Designing an antibody Fv against a Rho termination factor-like protein

The target, from Phyllobacteriaceae: MKVTNISKALQGVNGKSGRVFIRPGDTKEVEFDDVGLNQAKRLTKLLSIEKGDAGAAPEGGGVKTAAEVLAMADNSDIPFMSFKSAASKLLGERTPAKKDEIVTALMELATNP

The starting Fv: VH: QVQLQQSGPELVRPGVSVKISCKGSGYTSRYSLIHWVKQSHAKSLEWIGVFNMYNDKINYNQKFKGRATMTVDKSSSTAYMELARLTSEDSAIYYCARFDVDTERAEAYWYWGQGTSVTVSS VL: DIVLTQSPASLAVSLGQRATISCRASESVILFGISRMNWFQQKPGQPPKLLISAASNLESGVPARFIGSGSGTDFSLNIHPVEEDDTAMYFCQQNTFFLMTFGGGTKLEIK

Backbone model:
């Protein structure tokens, strides 16, 4: 099973071989027993579960959502250019130059989750 | 969760102003928009304007510009919309609608107030 | 401003049949690759309730018999099968650049 963490927080699921932790936006291949699968399925707002290819390991995290990029604007440890680079992956050529305008564009993008 | 409580019904004479409140409860978000919407007897919905809580910018529908004034008291989580120089055509239900981005949950939400009835009698 | 034109203004449908409501925008409502068209239901004495976002995304707790479709400028809401509880006003709505506009509304009645 491919398990994608669609939340903004670290999530854990119970696999056959032990607990598996998944970073925000990351996808991991997890083998479940029936109990672990049922527990993971209750977290439909936090996890996306798909049938996965055997033996395939996911590369790092996926593209951030607008809300996830907005969280970067709240973090004073993140340089502006890192925030703008993340925003440009969502906004493309229309990415504004100023932080306030980027935030407003991301808020608009977030209205259609 | 977040609930928006609007002030009670208003019965007023033509020519005066009304100020409607919209109080939020449950949390604060810096990435919030407060919209105001008018619904007339014909059930039509008209957008009045939006207050952007992130940068304090306000956009008014041109139809209401100069008569509608939107403000927010952030310490009390209360938004206000004041409509001046009322006529019978302003008799309507007025809604606040709040859009929030919750950066901790990476989710966005819409909330609507219950509506405030304004009756302008001549 | 983007003008939204709904049709029909009212619609009477037999229980169990299909209701189709159209919404046309005066210009494209695509922003950042997404059609920013929403559908709201409003029952008497209640505020509007969001049914469909981004033209076709069903909101949590909304029955699957509500189906939104379209892109760009032409949109529809289909309700099938229509049930007694569906008697309401229905509005299309867009808010590109946070400048909301609404369609004129469609009254749905069950015969």
């Amino acid at each position: 099973m491919k398990v994608t963490n669609i939340s903004k927080a670290l999530q854990g699921v119970n696999g056959k071989s032990g607990r598996v932790f998944i970073r925000p936006g990351d996808t991991k291949e997890v083998e479940f027993d029936d109990v672990g699968l049922n527990q993971a399925k209750r977290l439909t707002k936090l996890l996306s579960i798909e049938k996965g290819d055997a033996g395939a390991a996911p590369e790092g995290g996926g593209v951030k959502t607008a809300a996830e990029v907005l969280a970067m604007a709240d973090n004073s440890d993140i340089p502006f250019m890192s925030f703008k680079s993340a925003a440009s992956k969502l906004l493309g050529e229309r990415t504004p130059a100023k932080k306030d305008e980027i935030v407003t564009a991301l808020m608009e993008l977030a209205t259609n989750p | 969760q977040v609930q928006l409580q609007q002030s009670g019904p208003e019965l007023v004479r033509p020519g005066v102003s009304v100020k409607i409140s919209c109080k939020g409860s449950g949390y604060t978000s810096r990435y919030s928009l407060i919209h105001w919407v008018k619904q007339s007897h014909a059930k039509s919905l008209e957008w009045i304007g939006v207050f952007n809580m992130y940068n304090d910018k306000i956009n008014y529908n041109q139809k209401f510009k100069g008569r509608a004034t939107m403000t927010v008291d952030k310490s009390s989580s209360t938004a206000y919309m004041e409509l001046a120089r009322l006529t019978s055509e302003d008799s309507a239900i007025y809604y606040c609608a709040r859009f929030d981005v919750d950066t901790e949950r990476a989710e966005a939400y819409w909330y609507w107030g219950q509506g405030t009835s304004v009756t302008v009698s001549s | 401003d983007i003008v939204l034109t709904q049709s029909p203004a009212s619609l009477a449908v037999s229980l169990g049949q299909r209701a189709t409501i159209s919404c046309r925008a005066s210009e494209s409502v695509i922003l950042f690759g997404i059609s920013r068209m929403n559908w709201f239901q409003q029952k008497p004495g209640q505020p509007p309730k969001l049914l469909i976002s981004a033209a076709s995304n069903l909101e949590s707790g909304v029955p699957a018999r509500f189906i939104g479709s379209g892109s760009g400028t032409d949109f529809s809401l289909n309700i099938h099968p229509v049930e007694e509880d569906d008697t309401a006003m229905y509005f299309c709505q867009q808010n590109t650049f946070f400048l909301m506009t609404f369609g004129g509304g469609t009254k749905l009645e069950i015969k």

The site is mostly helical, taking in target residues between Ala67 and Asp74, Leu90 and Leu91, and the stretch from Asp100 to Thr111, along with neighboring loops. Binder residues are marked HC (heavy chain) or LC (light chain) and numbered sequentially along each chain; unmarked residues are the target's. Every structure and binding effect here is a computed estimate, not a measurement.

Problem. HC Thr103 touches Leu70 and Ala71 and hydrogen-bonds to Asp74. LC Arg36 meets Leu109 and Asn112 and hydrogen-bonds to Thr111 and the Glu108 backbone. Is the binder improved by HC threonine 103 to arginine with LC arginine 36 to leucine?

Solution. It appears not; predicted binding worsens greatly, and the complex cannot be placed reliably. Arginine may crowd the helix, and leucine's side chain cannot hydrogen-bond, but their effects are inseparable.

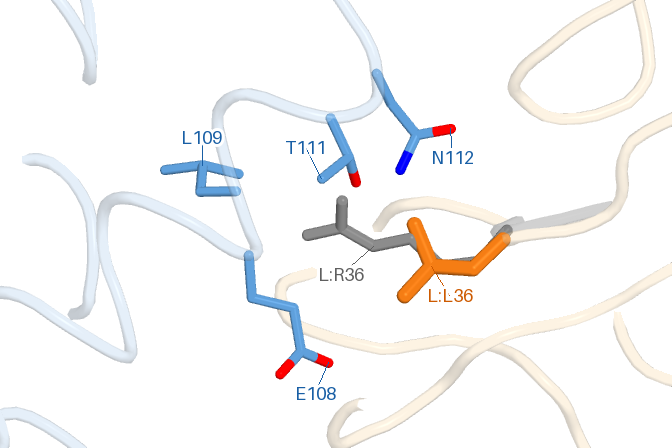
LC arginine 36 to leucine near Glu108, Thr111 and Asn112, with the old side chain gray, the new orange and target residues blue. Throughout, dashed lines are the polar contacts of just the one model drawn; only those that persist from model to model count as bonds in the text.

Problem. HC Phe99 rests against Ala110 and Thr111. Is HC phenylalanine 99 to leucine a neutral change?

Solution. Yes, it is predicted to be neutral. The binder repositions and leucine merely grazes Met107, so the ring seems dispensable.

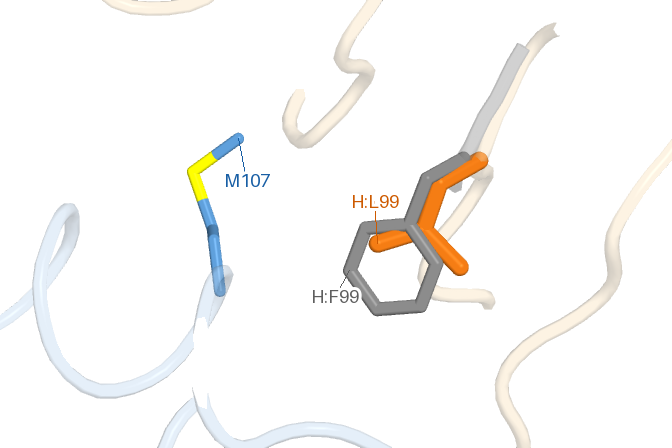
HC phenylalanine 99 to leucine, beside Met107.

Problem. HC Arg105 makes no lasting target contact. What does HC arginine 105 to methionine do to predicted binding?

Solution. Nothing notable; predicted binding holds steady. The binder moves, but methionine also stays clear of the target, which probably explains the indifference.

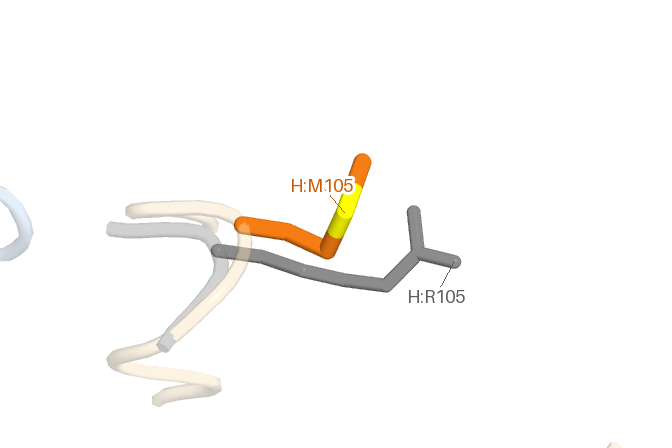
HC arginine 105 to methionine, with no target residue close enough to draw.

Problem. LC Leu31 touches Glu108, LC Phe32 covers Leu91 and Leu109, and LC Arg36 bonds to Glu108 and Thr111. Which is predicted to bind more strongly, the best design so far or one with LC leucine 31 to lysine, phenylalanine 32 to leucine and arginine 36 to asparagine?

Solution. The best design so far is predicted to bind more strongly. In a rearranged complex, lysine forms a salt bridge with Glu108, leucine keeps only Leu91, and asparagine bonds only to Asn112. The new charge pair apparently cannot repay the contacts lost around Leu109 and Thr111.

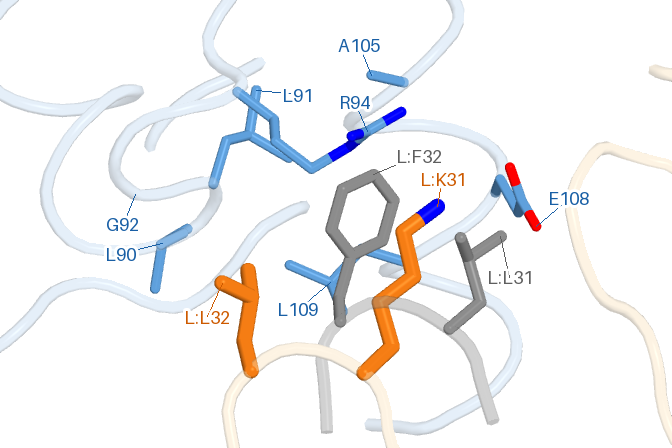
LC phenylalanine 32 to leucine and leucine 31 to lysine, near Leu91, Glu108 and Leu109.

Problem. HC Thr103 sits against Leu70 and Ala71, bonded to Asp74. With HC threonine 103 to tyrosine, is the binder expected to become less sticky?

Solution. Yes, it is predicted to be less sticky, and no dependable binding arrangement emerges. Tyrosine retains a hydroxyl, but on a ring probably too bulky for this spot.

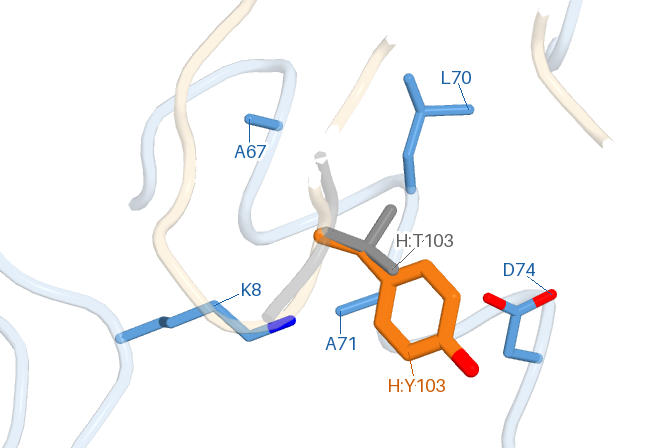
HC threonine 103 to tyrosine, near Leu70, Ala71 and Asp74.

Problem. HC Tyr54 lies against Asp100, Val103 and Met107 and hydrogen-bonds to Asp100; HC Arg105 has no steady partner. Is the binder improved by HC tyrosine 54 to lysine with arginine 105 to glycine?

Solution. It appears not; predicted binding worsens, and the docking is uncertain. Lysine may cover the nonpolar patch poorly, or glycine may loosen its loop.

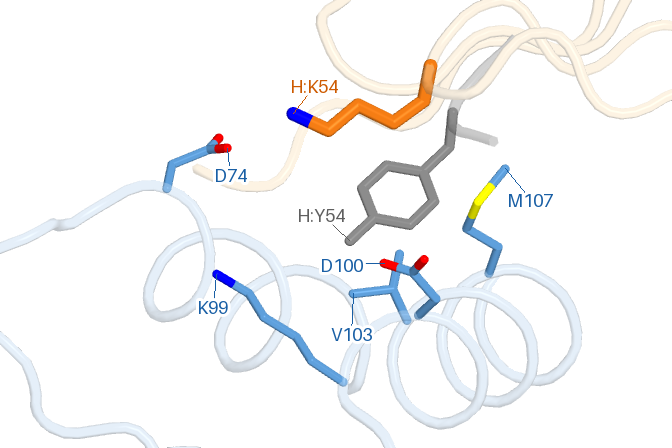
HC tyrosine 54 to lysine, near Asp100, Val103 and Met107.

Problem. HC Tyr54 offers Asp100 a hydroxyl as well as a ring. Is HC tyrosine 54 to phenylalanine neutral for predicted binding?

Solution. Yes, neutral in the prediction. Despite some repositioning and the lost hydrogen bond, phenylalanine still covers Asp100, Val103 and Met107. The ring seems to matter more than the hydroxyl.

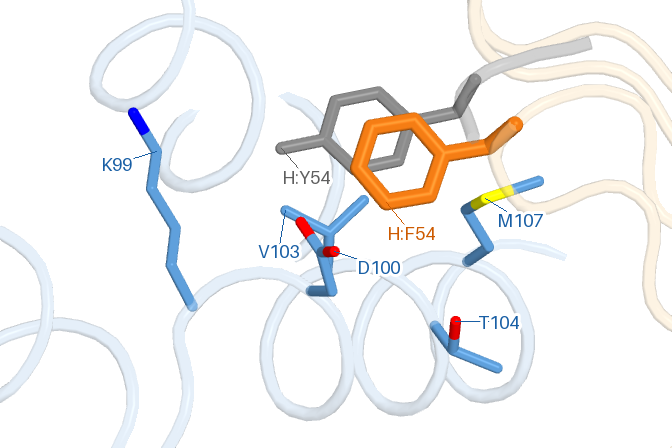
HC tyrosine 54 to phenylalanine, near Asp100, Val103 and Met107.

Problem. LC Phe32 leans on Leu91 and Leu109. What does LC phenylalanine 32 to asparagine do?

Solution. Little; computed binding is about the same. The binder resettles, asparagine hydrogen-bonds to the Leu90 backbone, and LC Arg36 loses Asn112. A polar bond may offset the lost nonpolar contact.

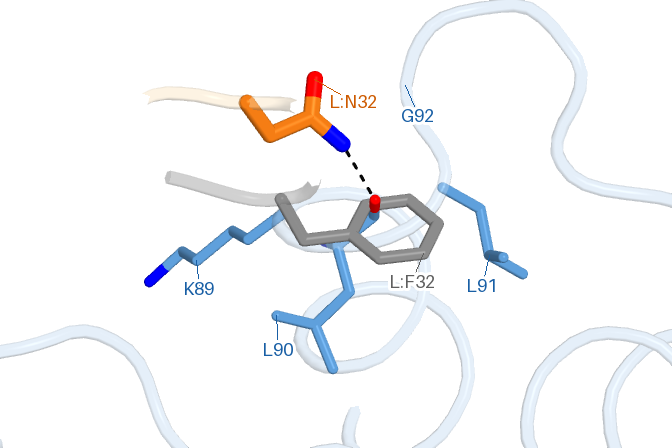
LC phenylalanine 32 to asparagine, near Leu90 and Leu91.

Problem. HC Thr103 bonds to Asp74, LC Leu31 touches Glu108, and LC Arg36 bonds to Glu108 and Thr111. How does a design with HC threonine 103 to serine, LC leucine 31 to arginine and LC arginine 36 to valine rank against the best design so far?

Solution. They look equivalent in predicted binding. Serine keeps the Asp74 bond, arginine pairs with Glu108, and valine touches only Asn112. As the binder shifts, LC Phe32 reaches Glu108 and LC Asn95 bonds to Asn112. Gains and losses plausibly cancel. None of the edits so far is kept.

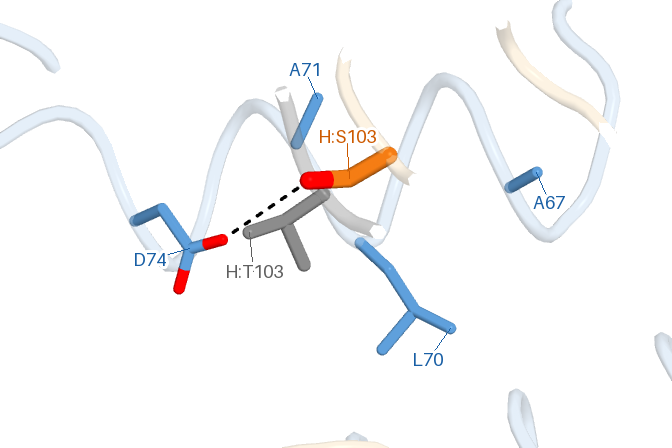
HC threonine 103 to serine, near Leu70, Ala71 and Asp74.

Problem. HC Glu104 has no regular target contact, while LC Phe32 covers Leu91 and Leu109. With HC glutamate 104 to leucine and LC phenylalanine 32 to tyrosine, is the binder expected to become less sticky?

Solution. No, it is predicted to become stickier, and both edits carry forward. Tyrosine keeps those leucines and adds Arg94. In the adjusted complex, LC Leu31 also reaches Arg94, and the LC Phe98 backbone bonds to Glu108. HC Leu104 makes no steady contact, so tyrosine is the more visible explanation, though removing a negative charge near an acidic site could also help.

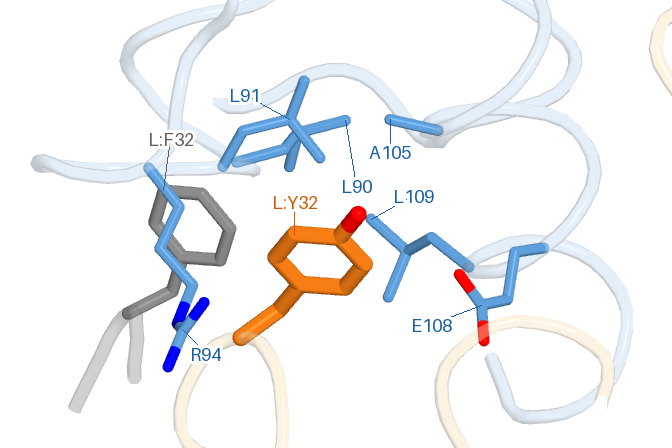
LC phenylalanine 32 to tyrosine, near Leu91, Arg94 and Leu109.

Problem. HC Tyr31 spans Leu70, Asp74, Val103 and Met107 and hydrogen-bonds to Asp74. Is the binder improved by HC tyrosine 31 to threonine?

Solution. Apparently not; modelled binding worsens. Threonine reaches only Met107, and the displaced binder loses the salt bridge from HC Arg30 to Asp74. New contacts, from HC Leu104 to Leu37 and Asn38 and from HC Arg105 to Asp34, do not compensate. Threonine is probably too short to bridge the helices.

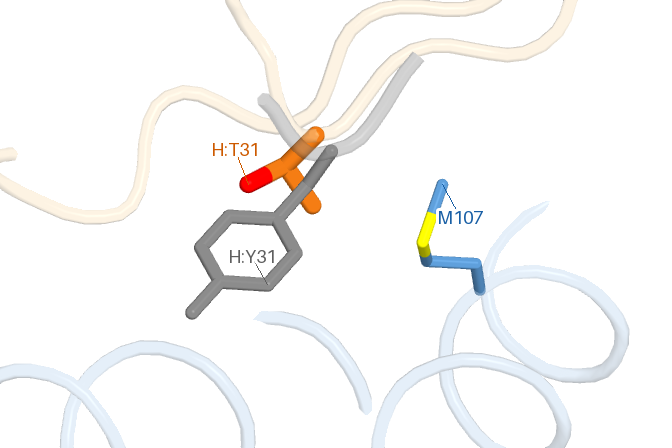
HC tyrosine 31 to threonine, beside Met107.

Problem. HC Ala108 has no consistent contact with the target. Is HC alanine 108 to proline a neutral change?

Solution. No, it is predicted to be beneficial, and it is kept. Proline only brushes Ala67 and Ala110, so contacts hardly explain the gain. It may stiffen the CDR-H3 loop in a suitable shape.

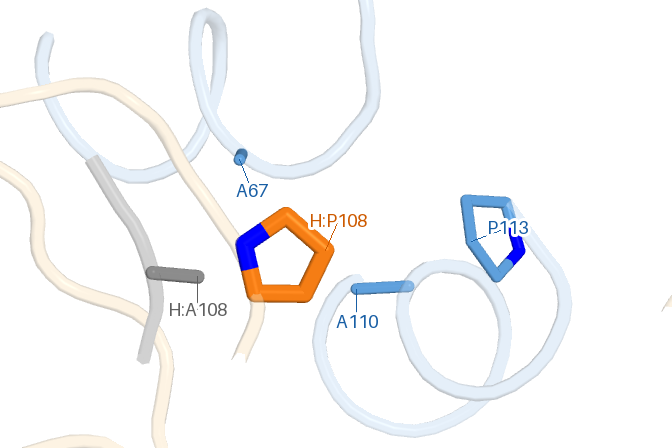
HC alanine 108 to proline, near Ala67, Ala110 and Pro113.

Problem. LC Ile34 skims Leu109 and Asn112, LC Arg36 now hydrogen-bonds to Glu108, Thr111 and Asn112, and LC Thr96 grazes Glu108. What do LC isoleucine 34 to lysine, arginine 36 to phenylalanine and threonine 96 to isoleucine do together?

Solution. They strengthen predicted binding, and all carry forward. Lysine lies against Leu109, phenylalanine covers Glu108, Leu109 and Asn112, and isoleucine still only grazes Glu108. The LC Ala54 backbone gains a bond to Asn112, while bonds from LC Asn38 and LC Phe98 disappear. Close packing at the helix end may outweigh exposed hydrogen bonds, though no edit can be credited alone.

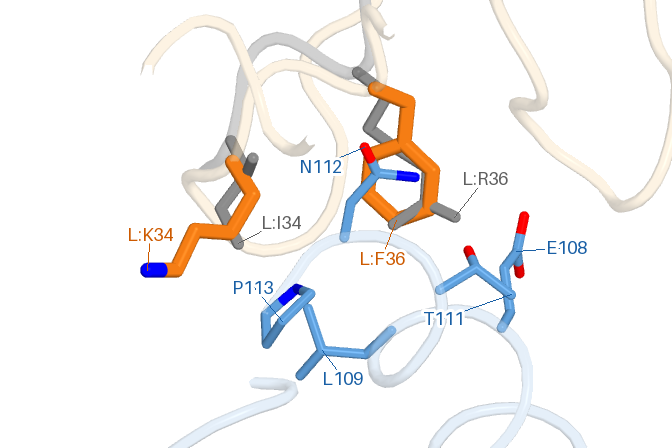
LC arginine 36 to phenylalanine and isoleucine 34 to lysine, near Glu108, Leu109 and Asn112.

Problem. HC Tyr31 bridges the helices, HC Ala106 touches Ala67 and Glu68, and HC Pro108 brushes Ala67 and Ala110. Which is predicted to bind more strongly, the best design so far or one with HC tyrosine 31 to methionine, alanine 106 to leucine and proline 108 to tyrosine?

Solution. Neither; the predictions look equivalent, so the edits are dropped. Methionine retains Leu70 and Met107 but loses Asp74 and Val103. Leucine adds Lys51, while tyrosine bonds to the Ala67 backbone and meets Ala110 and Pro113. Those additions may balance the losses.

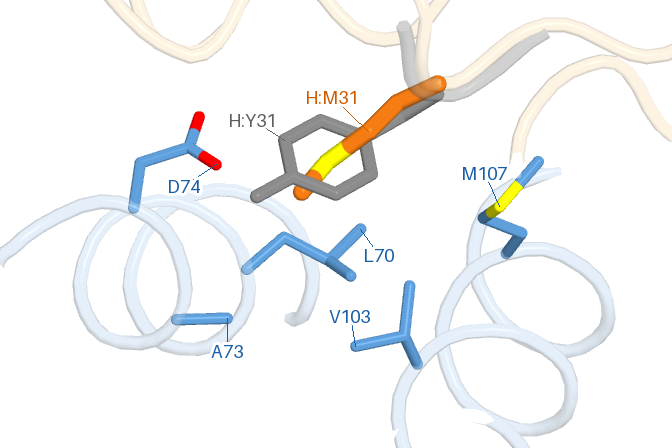
HC tyrosine 31 to methionine, near Leu70, Asp74 and Met107.

Problem. LC Tyr32 touches Leu91, Arg94 and Leu109, LC Phe36 covers Glu108, Leu109 and Asn112, and LC Ile96 skims Glu108. With LC tyrosine 32 to phenylalanine, phenylalanine 36 to tyrosine and isoleucine 96 to threonine, is the binder expected to be less sticky?

Solution. Yes, far less sticky by prediction. LC Phe32 misses Arg94, LC Tyr36 bonds to the Glu108 backbone but leaves Leu109, and LC Thr96 remains marginal. The LC Ala54 bond goes, while LC Lys34 and LC Asn38 gain others. Lost packing may contribute, but these modest changes do not fully explain so large a drop.

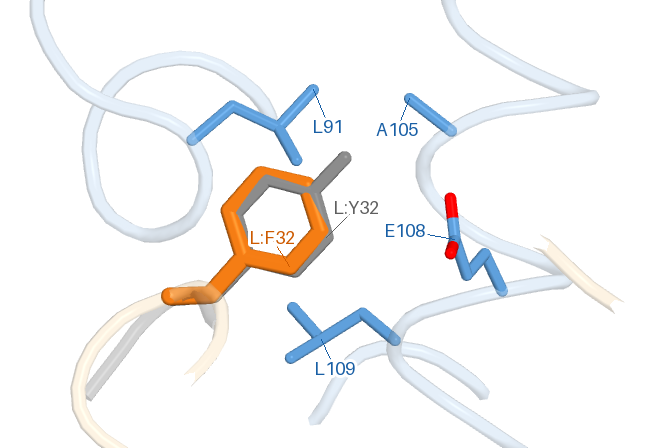
LC tyrosine 32 to phenylalanine, near Leu91, Glu108 and Leu109.

Problem. HC Tyr31 spans Leu70 and Met107, LC Phe36 covers Leu109, and LC Phe98 rests on Thr104 and Glu108. Is the binder improved by HC tyrosine 31 to asparagine, LC phenylalanine 36 to lysine and LC phenylalanine 98 to asparagine?

Solution. It appears not; predicted binding falls sharply. HC Asn31 hardly reaches the tyrosine's partners, LC Lys36 bonds to Glu108 and Thr111 but abandons Leu109, and LC Asn98 loses Thr104. HC Tyr54 and HC Thr103 also lose their hydrogen bonds. New polar contacts seem a poor substitute for the aromatic rings.

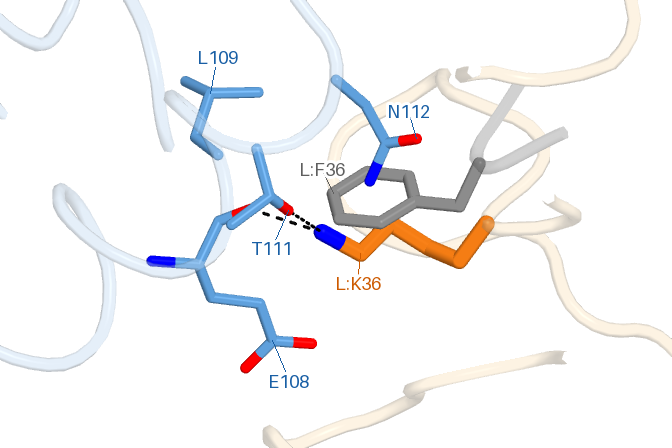
LC phenylalanine 36 to lysine, near Glu108, Leu109 and Thr111.

Problem. HC Tyr54 bonds to Asp100, HC Phe99 meets Ala110 and Thr111, and LC Ile96 grazes Glu108. Is combining HC tyrosine 54 to glutamate, HC phenylalanine 99 to arginine and LC isoleucine 96 to leucine neutral?

Solution. No, it is predicted to be highly detrimental, leaving no trustworthy model of the complex. Glutamate could repel Asp100, and arginine could bury a charge, although neither is tested alone.

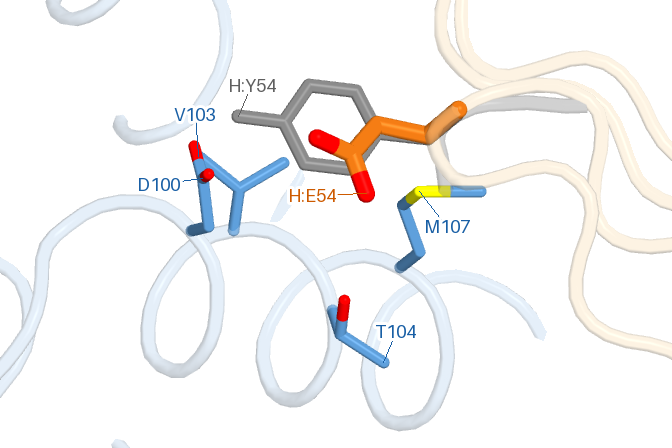
HC tyrosine 54 to glutamate, near Asp100, Val103 and Met107.

The best design overall carries HC Leu104 and Pro108 with LC Tyr32, Lys34, Phe36 and Ile96. It is predicted to bind far better than the start, through a confidently modelled interface.

Its sequence: VH: QVQLQQSGPELVRPGVSVKISCKGSGYTSRYSLIHWVKQSHAKSLEWIGVFNMYNDKINYNQKFKGRATMTVDKSSSTAYMELARLTSEDSAIYYCARFDVDTLRAEPYWYWGQGTSVTVSS VL: DIVLTQSPASLAVSLGQRATISCRASESVILYGKSFMNWFQQKPGQPPKLLISAASNLESGVPARFIGSGSGTDFSLNIHPVEEDDTAMYFCQQNIFFLMTFGGGTKLEIK

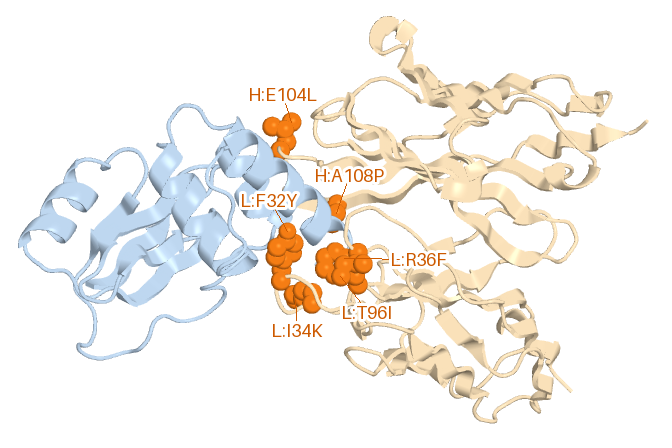
The final complex, with the target pale blue, the binder pale orange and side chains that differ from the start as orange spheres.

What does this target want? The predictions favor broad cover of Leu70, Val103 and Met107, supplied by tyrosine at HC 31 and an aromatic ring at HC 54. Asp74 suits HC Arg30 and a small hydroxyl side chain at HC 103. Proline is favored at HC 108, while HC 99 accepts phenylalanine or leucine. Around Leu91, Arg94, Glu108 and Leu109, the favored combination is LC Tyr32, Lys34 and Phe36, with LC Phe98 against Thr104, though the evidence comes from grouped edits.

The predictions argue against bulk at HC 103, short polar residues at HC 31 and, less certainly, charges at HC 54 or HC 99. Designs that trade aromatic packing for extra hydrogen bonds or salt bridges at best break even.